# An antibody Fv against a bacterial HMA domain

The target is a bacterial HMA domain-containing protein, or possibly one domain of it. The site covers a set of beta strands, neighbouring loops and a little of a helix.

Target sequence: MHTTQRLTIPIDGLGCGGALRAEGVLSRLPGVIRAYVNPATEMGYVEYDPGQFDLSHLRSALARAGFEAGPPSIR

Starting Fv: VH: EVKLQESGGGLVQPGGSLKLSCATSGFTFSDYYMYWVRQTPEKRLEWVAYINLAGGYIYYPDTVKGRFTISRDNAKNTLYLQMSRLKSEDTAMYYCARDVFMQGSDYWGQGTTVTVSS VL: DIVLTQSPSSLSASLGDTITITCHASQNIKDDLSWYQQKPGNIPKLLIYKASTLHTGVPSRFSGSGSGTGFTLTISSLQPEDIATYYCQQEKTLPYTFGGGTKLEIK

Folding the sequences together gives this model.
């Protein structure tokens, strides 16, 4: 049985074109299956494999790309 | 105009190998998640391989795990499926499809037929 | 794996009818269900995603509803071009799975 989990995360600093850049950052993290960033609501959506994904790297990866991330909400 | 075109199908004996290709155009290939989906002669649809943007996450269902390998070449805008140790139950039309998270698979190729028969 | 069970497996209806097709999921998939249409000889085409949102260009006589484990595709004012097999698909959990299909024919 494969386990898949999802989270949402608020992302500030998106600016023009930032949603696609933030989505790309999320999608390249180990264990991320898919990601989507909504530019209108400034929310990121991440589908991940909890056996491979390290939540502690999420906010730092976004910060290195110039984004400010709020706390994730795991669903 | 988004286009996906599969190639590489054919008739092969059990235990044989084939490599399928999916050439893409009309979109930024490296920004999309990609699948291989097959349709059996009984018209059942089965998802058989998944790869994320840079190939950092790959998934196979148990029916093909260990026998099929998905890969992508983002510089050539091409998706691949290497199939080995083929069985008669692998006989199907093989489609590539792009995925839009939370919006389904909006574009599919025309498919390439794989027939595994002795 | 999440099993999707479609009912009925086949259906015969008259032009102008309203028909419904159901899809039952073996686990809660929230609204992560899509519907695909495959006309004879053609590739599958996306109709509906997120249970109820019509894909671009899909006629408004198609509608989807449901959440959790029970989902319905409704086609109103049935037209000749609606002859097809309809598939539901979940994308909540890998492996993403399809229903067995519902073949629609016109009497």
């Amino acid at each position: 049985m494969h386990t898949t989990q999802r989270l949402t995360i608020p992302i500030d600093g998106l600016g023009c074109g930032g949603a696609l850049r933030a989505e790309g950052v999320l999608s390249r993290l180990p264990g991320v299956i898919r990601a989507y960033v909504n530019p209108a609501t400034e929310m990121g959506y991440v589908e991940y494999d909890p056996g491979q994904f390290d939540l502690s790297h999420l906010r730092s990866a976004l910060a290195r790309a110039g984004f400010e991330a709020g706390p994730p909400s795991i669903r | 105009e988004v286009k996906l075109q599969e190639s590489g199908g054919g008739l092969v004996q059990p235990g044989g190998s084939l490599k399928l290709s999916c050439a893409t155009s009309g979109f930024t290939f490296s920004d999309y998640y990609m699948y291989w989906v097959r349709q059996t002669p009984e018209k059942r649809l089965e998802w058989v391989a998944y790869i994320n943007l840079a190939g950092g996450y790959i998934y196979y269902p148990d029916t093909v795990k260990g026998r099929f390998t998905i890969s992508r070449d983002n510089a050539k805008n091409t998706l691949y499926l290497q199939m080995s140790r083929l069985k008669s139950e692998d006989t199907a039309m093989y489609y590539c499809a792009r995925d839009v998270f939370m919006q389904g698979s909006d574009y599919w190729g025309q498919g390439t037929t794989v027939t595994v028969s002795s | 794996d999440i099993v999707l069970t479609q009912s009925p497996s086949s259906l015969s209806a008259s032009l102008g009818d309203t028909i419904t097709i159901t899809c039952h999921a073996s686990q809660n998939i929230k609204d992560d269900l899509s519907w695909y249409q495959q006309k004879p000889g053609n590739i599958p085409k996306l109709l509906i995603y997120k249970a109820s949102t019509l894909h671009t260009g899909v006629p408004s006589r198609f509608s989807g509803s449901g959440s959790g484990t029970g989902f319905t595709l409704t086609i109103s004012s049935l037209q000749p071009e609606d002859i097809a097999t309809y598939y539901c698909q979940q994308e909540k959990t890998l492996p993403y799975t399809f229903g067995g299909g519902t073949k629609l024919e016109i009497k």

Numbering is sequential along each chain; antibody residues are marked VH or VL, and unmarked ones belong to the target. Each step mutates the template, meaning the best design so far. All structures and outcomes here are model predictions, untested by experiment.

## The aromatic contacts and CDR-L3

Step 1 is VH p.Tyr57Leu. This CDR-H2 tyrosine lies against Gly31, Ile33, Asp49 and Gln52 and hydrogen-bonds to His2 and Asp49. The variant ranks far worse and cannot be placed reliably on the target. Leucine probably lacks the reach, flat face and hydroxyl that suit this partly polar patch.

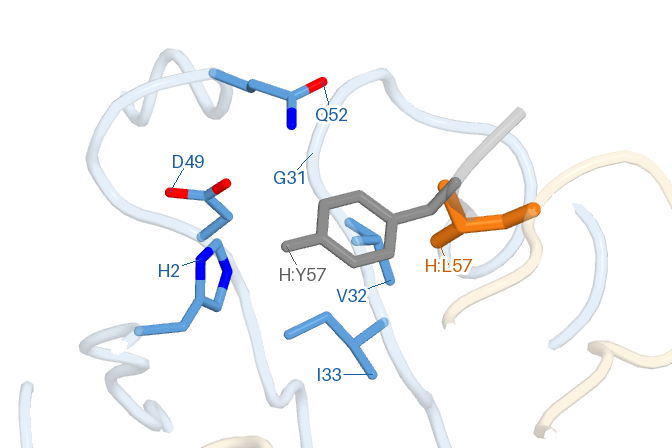
VH p.Tyr57Leu near Ile33 and Asp49, with the old side chain gray, the new one orange and target residues blue. Only one of the repeated predictions is pictured each time, with dashes for its possible hydrogen bonds; a bond that most other predictions lack is treated as absent in the text.

Step 2 combines VH p.Tyr59Glu + VH p.Phe101Asp + VL p.Asp32Gln. VH Tyr59 touches His2, VL Asp32 pairs with Arg6, and VH Phe101, in CDR-H3, sits among Arg6, Arg34, Ala35, Tyr36, Tyr45 and Glu47. The set is predicted to be very harmful, leaving no dependable binding mode. Burying a carboxylate in the ring's place is a plausible cause, though not isolated here.

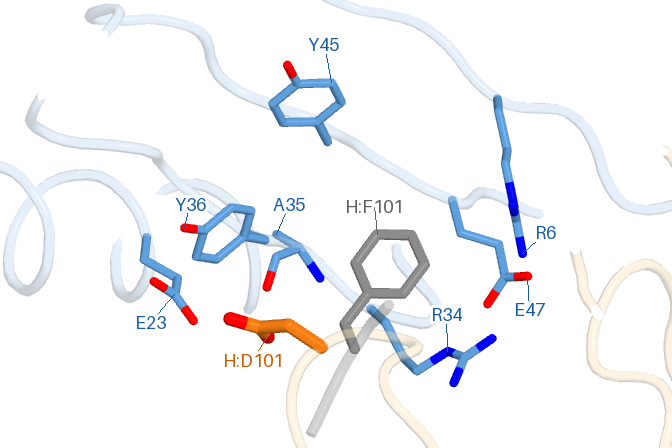
VH p.Phe101Asp, overlaid on the template's pose, near Arg34, Tyr36 and Tyr45.

Step 3 is VH p.Ser30Ala + VL p.Leu94Phe + VL p.Tyr96Gln. The CDR-H1 serine has no lasting contact. In CDR-L3, the leucine touches His2 and Ile33 and bonds through its backbone to Thr4, while the tyrosine hydrogen-bonds to Arg34 and Glu47. This ranks worse, and the complex is too uncertain to show why.

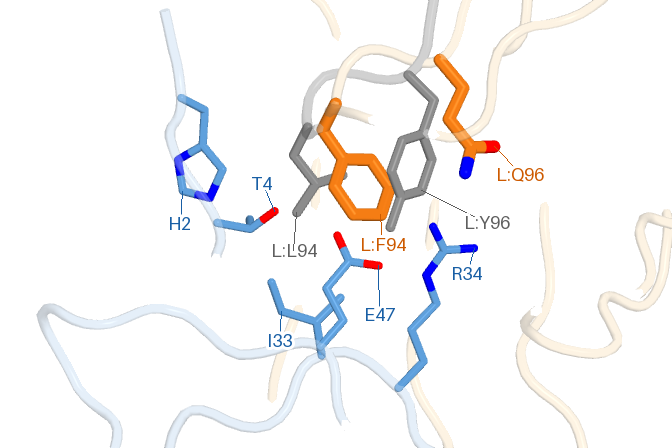
VL p.Leu94Phe + VL p.Tyr96Gln beside Ile33, Arg34 and Glu47.

Step 4, VL p.Leu94Glu, changes only that leucine against His2 and Ile33. The Fv is predicted to bind far worse, with no reliable placement. A charge is probably a poor neighbour for the hydrophobic Ile33.

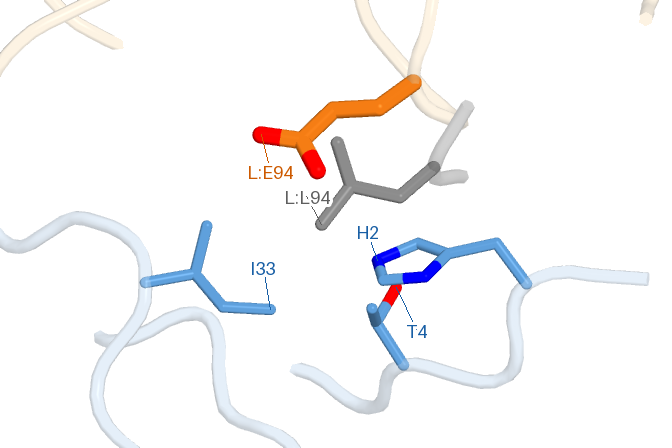
VL p.Leu94Glu with His2, Thr4 and Ile33.

## The light-chain rim and the heavy-chain loops

Step 5 makes VL p.Lys30Trp in CDR-L1, where the lysine only grazes Arg75. It ranks better and becomes the template. The indole lies against Arg6 and Arg75, VH Met102 picks up Tyr36, and VL Lys50 is no longer close to Arg6. The likely benefit is trading a repelling charge for an aromatic face that arginines can rest on.

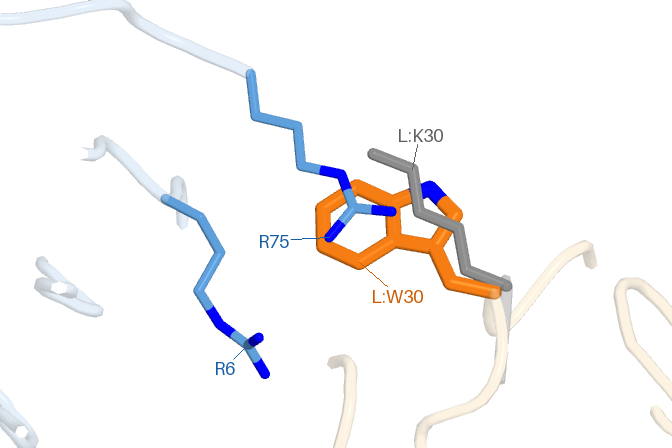
VL p.Lys30Trp beside Arg6 and Arg75.

Step 6, VH p.Tyr57Val, replaces the ring that still covers Gly31 and Ile33 and bonds to Asp49. It ranks far below the template, without a trustworthy pose. Valine presumably cannot span the patch.

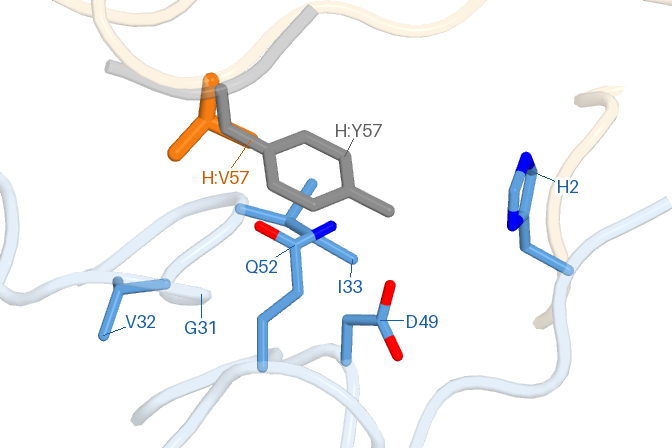
VH p.Tyr57Val near Gly31, Ile33 and Asp49.

Step 7 joins VH p.Tyr33Glu + VH p.Tyr57Phe + VL p.Lys92Phe. VH Tyr33, in CDR-H1, leans on Arg34 and hydrogen-bonds to Ser27 and the Ala35 backbone; VH Tyr57 bonds to Asp49; VL Lys92 just brushes Thr4, Arg6 and Glu47. Predicted binding is far worse, and the geometry is unresolved. Losing the tyrosines' hydrogen bonds may contribute, but the mutations cannot be judged separately.

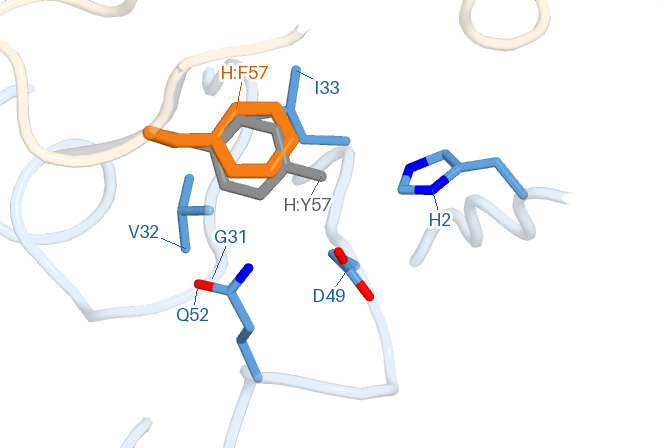
VH p.Tyr57Phe, superposed on the template's pose, with Ile33, Asp49 and Gln52.

Step 8, VL p.Lys92Asp, reverses the charge of that loosely engaged CDR-L3 lysine. The mutation is predicted to be very helpful and is carried forward. Both the new aspartate and VL Asp32 gain salt bridges to Arg75. Better charge matching apparently outweighs the costs: VL Lys50 is near Arg6 again, VL Trp30 leaves Arg6, and VH Tyr33 loses its bond to Ser27.

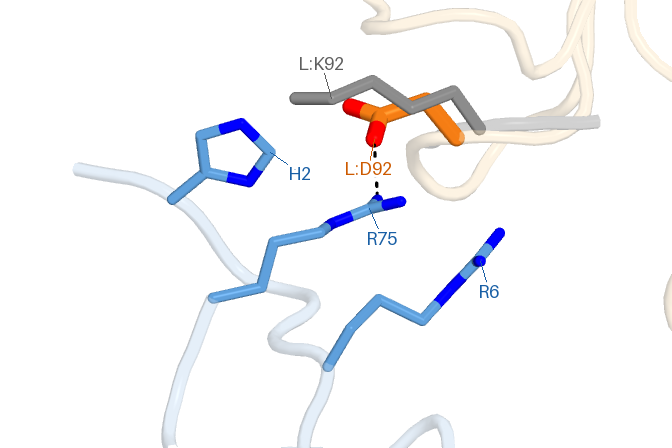
VL p.Lys92Asp with His2, Arg6 and Arg75.

In step 9, VH p.Phe101Leu replaces the ring seated on the strands among Arg34, Tyr36, Tyr45 and their neighbours. It ranks far worse. Leucine only skims Glu23 and Tyr36, and VH Met102 trades Tyr36 for Arg34. Hydrophobicity alone seems insufficient where a broad ring filled the space.

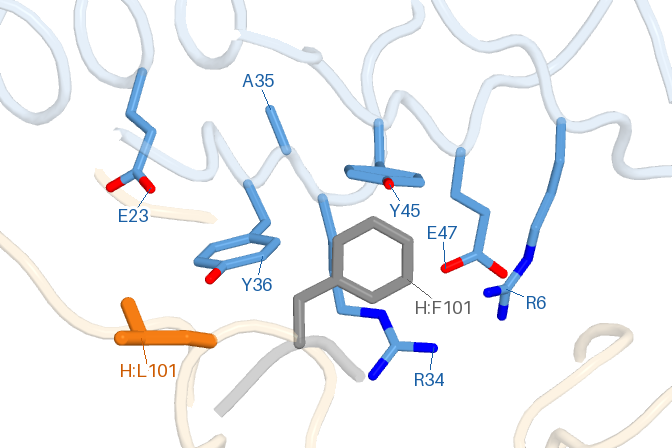
VH p.Phe101Leu among Glu23, Arg34, Tyr36 and Tyr45.

Step 10 is VH p.Tyr33Trp + VH p.Tyr50Ile + VL p.Trp30Asp. VH Tyr33 holds Arg34 and the Ala35 backbone, VH Tyr50 touches Ile33 and bonds to its backbone, and VL Trp30 rests on Arg75. The combination is predicted to be very harmful. No reliable complex emerges, perhaps because the bonds to the target's backbone depend on precisely placed hydroxyls.

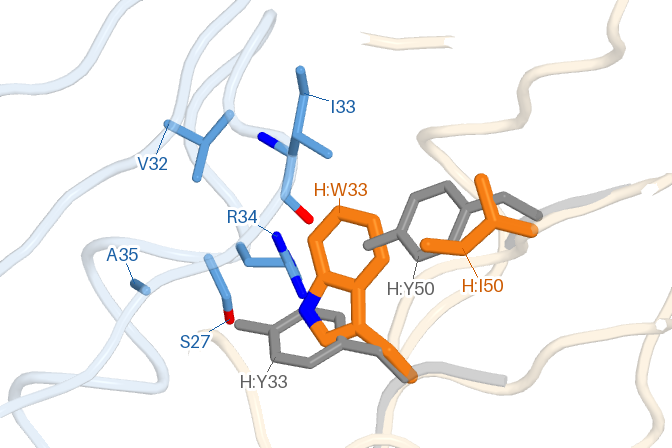
VH p.Tyr33Trp + VH p.Tyr50Ile, laid onto the template's pose, beside Ile33, Arg34 and Ala35.

## CDR-L3 and CDR-H2 around the target's N-terminus

Step 11, VL p.Thr93Ser, trims a residue that hydrogen-bonds to His2. The ranking hardly moves, and the template stays. Serine keeps the bond and lies against His2, so the methyl group looks dispensable.

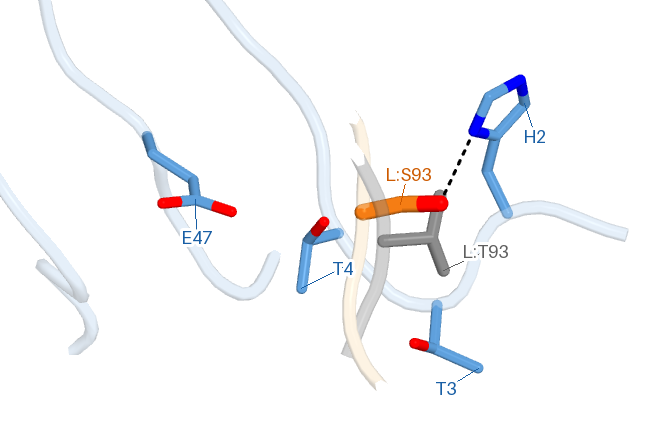
VL p.Thr93Ser near His2 and Thr4.

Step 12 brings VH p.Ala54Gly + VL p.Asp92Glu + VL p.Tyr96Arg. The alanine has no stable contact, the aspartate pairs with Arg75, and the tyrosine bonds to Arg34 and Glu47. The set is predicted to be harmless but no gain, and is not kept. Glutamate retains Arg75 and adds a backbone bond to Thr4. The new arginine pairs with Glu47 but sits near Arg6 and Arg34, so attraction and repulsion may cancel.

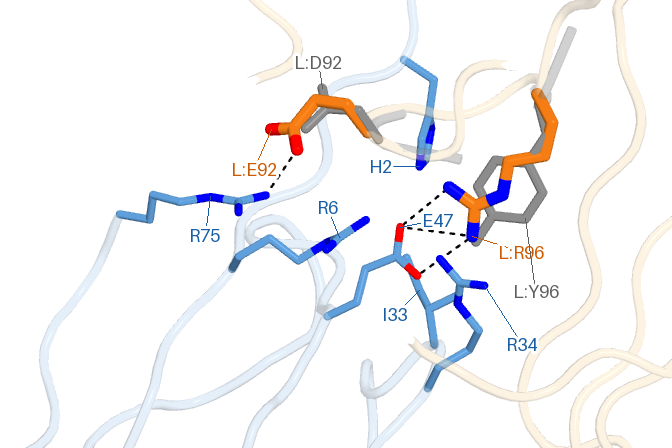
VL p.Asp92Glu + VL p.Tyr96Arg with Arg6, Arg34, Glu47 and Arg75.

Step 13 is VH p.Tyr57His, at the tyrosine spanning Gly31, Ile33, Asp49 and Gln52. This design is predicted to bind far worse. Histidine settles instead against Pro30 and Gly31 and bonds to the backbone of Gly31 and Val32, while VH Asn52 loses its own bond to Val32. A smaller polar ring apparently cannot bridge across to Asp49.

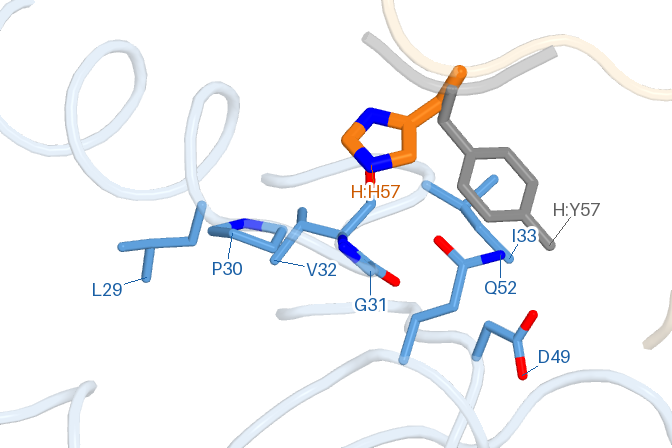
VH p.Tyr57His beside Pro30, Gly31, Val32 and Asp49.

Step 14 combines VH p.Tyr59Phe + VL p.Glu91Asp + VL p.Thr93Ser. In this template the tyrosine has no persistent contact, the glutamate makes a salt bridge to Arg34 and backbone bonds to Arg6 and Arg34, and the threonine bonds to His2. The variant ranks better, and all three mutations enter the template. VH Phe59 meets His2, VL Asp91 keeps its predecessor's bonds and adds packing against Arg34, and VL Tyr96 now also leans on Glu47. VL Ser93 gives up His2 and merely grazes Thr4. Since the serine alone was neutral, the gain probably involves one or both of the others.

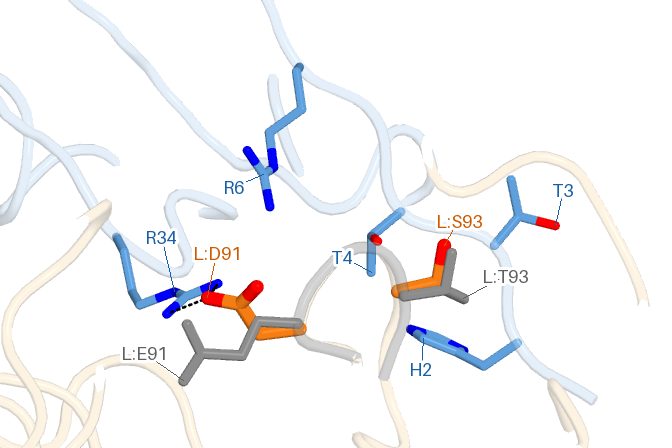
VL p.Glu91Asp + VL p.Thr93Ser near Thr4, Arg6 and Arg34.

## The strand face and its surroundings

Step 15 is VH p.Tyr50Leu + VH p.Phe101Met + VL p.Asp32Pro. The old residues respectively hold Ile33, fill the space by Tyr36 and Tyr45, and pair with Arg6 and Arg75. The result ranks far worse and has no credible pose. Removing a hydroxyl, aromatic packing and a complementary charge together probably leaves too little support.

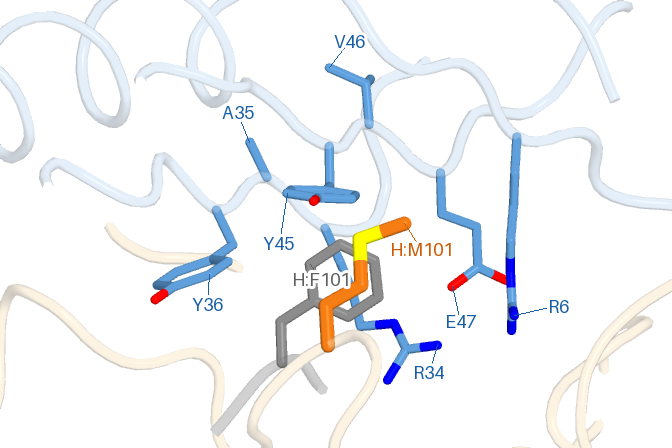
VH p.Phe101Met among Arg34, Tyr36 and Tyr45.

Step 16 makes VH p.Asp99His + VL p.Pro95Glu + VL p.Tyr96Arg. The CDR-H3 aspartate pairs with Arg34, the proline has no regular contact, and the tyrosine engages Arg34 and Glu47. Together they are predicted to be very harmful. Histidine offers Arg34 only a hydrogen bond, the arginine approaches Arg34 without pairing with Glu47, and VH Tyr57 loses its Asp49 bond. The same arginine was tolerated in step 12, so the trouble may be adding it while removing a nearby acid, or reshaping the loop by losing proline.

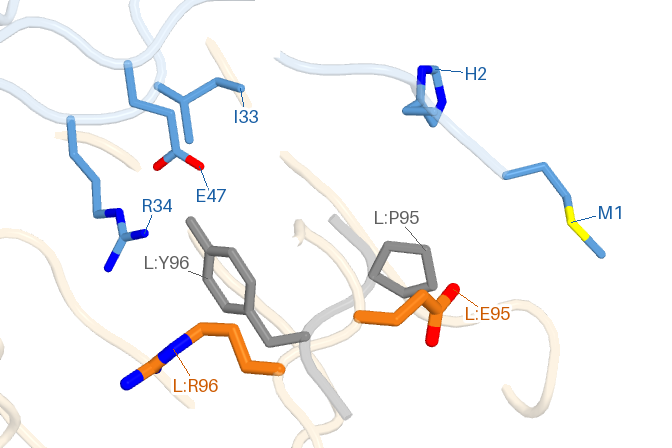
VL p.Pro95Glu + VL p.Tyr96Arg with His2, Arg34 and Glu47.

Step 17, VH p.Ile58Thr, changes a CDR-H2 residue with no sustained target contact. It ranks about the same and is not adopted. Threonine also stays off the target, which probably explains the tolerance, although VH Tyr35 and VH Tyr50 gain contact with Arg34 and VH Tyr57 leaves Gly31.

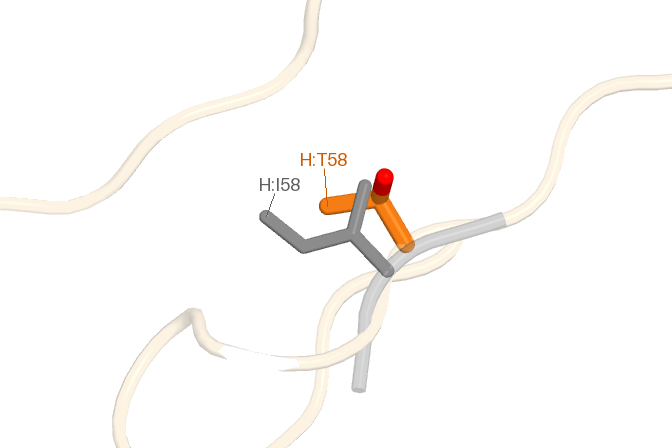
VH p.Ile58Thr, with no target residue close enough to draw.

## The whole interface

The best design is the template from step 14, carrying VH p.Tyr59Phe + VL p.Lys30Trp + VL p.Glu91Asp + VL p.Lys92Asp + VL p.Thr93Ser. It ranks far better than the start, and its interface is predicted with confidence.

Final Fv: VH: EVKLQESGGGLVQPGGSLKLSCATSGFTFSDYYMYWVRQTPEKRLEWVAYINLAGGYIFYPDTVKGRFTISRDNAKNTLYLQMSRLKSEDTAMYYCARDVFMQGSDYWGQGTTVTVSS VL: DIVLTQSPSSLSASLGDTITITCHASQNIWDDLSWYQQKPGNIPKLLIYKASTLHTGVPSRFSGSGSGTGFTLTISSLQPEDIATYYCQQDDSLPYTFGGGTKLEIK

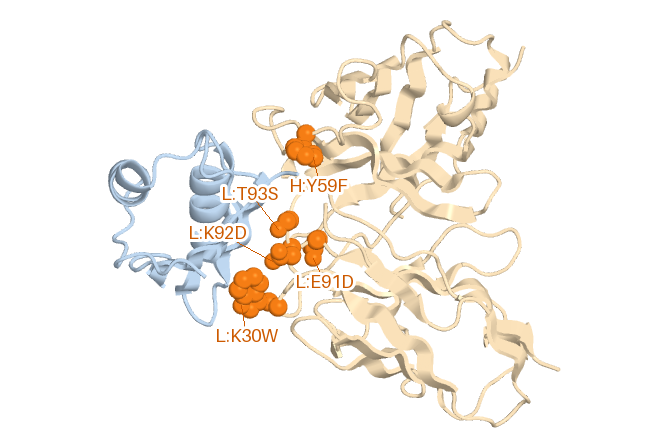
The final complex, with the target pale blue, the Fv pale orange and side chains that differ from the start as orange spheres.

The predictions favor an aromatic core: tyrosine at VH 57 reaching across Ile33 to Asp49, and phenylalanine at VH 101 on the strands. Leucine at VL 94 adds nonpolar cover for Ile33. VH Tyr33 and VH Tyr50 bond to the target's backbone and look worth keeping, though they were changed only in combinations.

Around that core, the predictions favor partners for the target's arginines: acids at VH 99 and VL 91 for Arg34, acids at VL 32 and VL 92 for the Arg6 and Arg75 patch, and tryptophan at VL 30. The clearest gains come from replacing the lysines at VL 30 and VL 92. What to avoid is a smaller side chain at VH 57 or VH 101, an acid at VL 94 and, probably, uncompensated positive charge beside the arginines.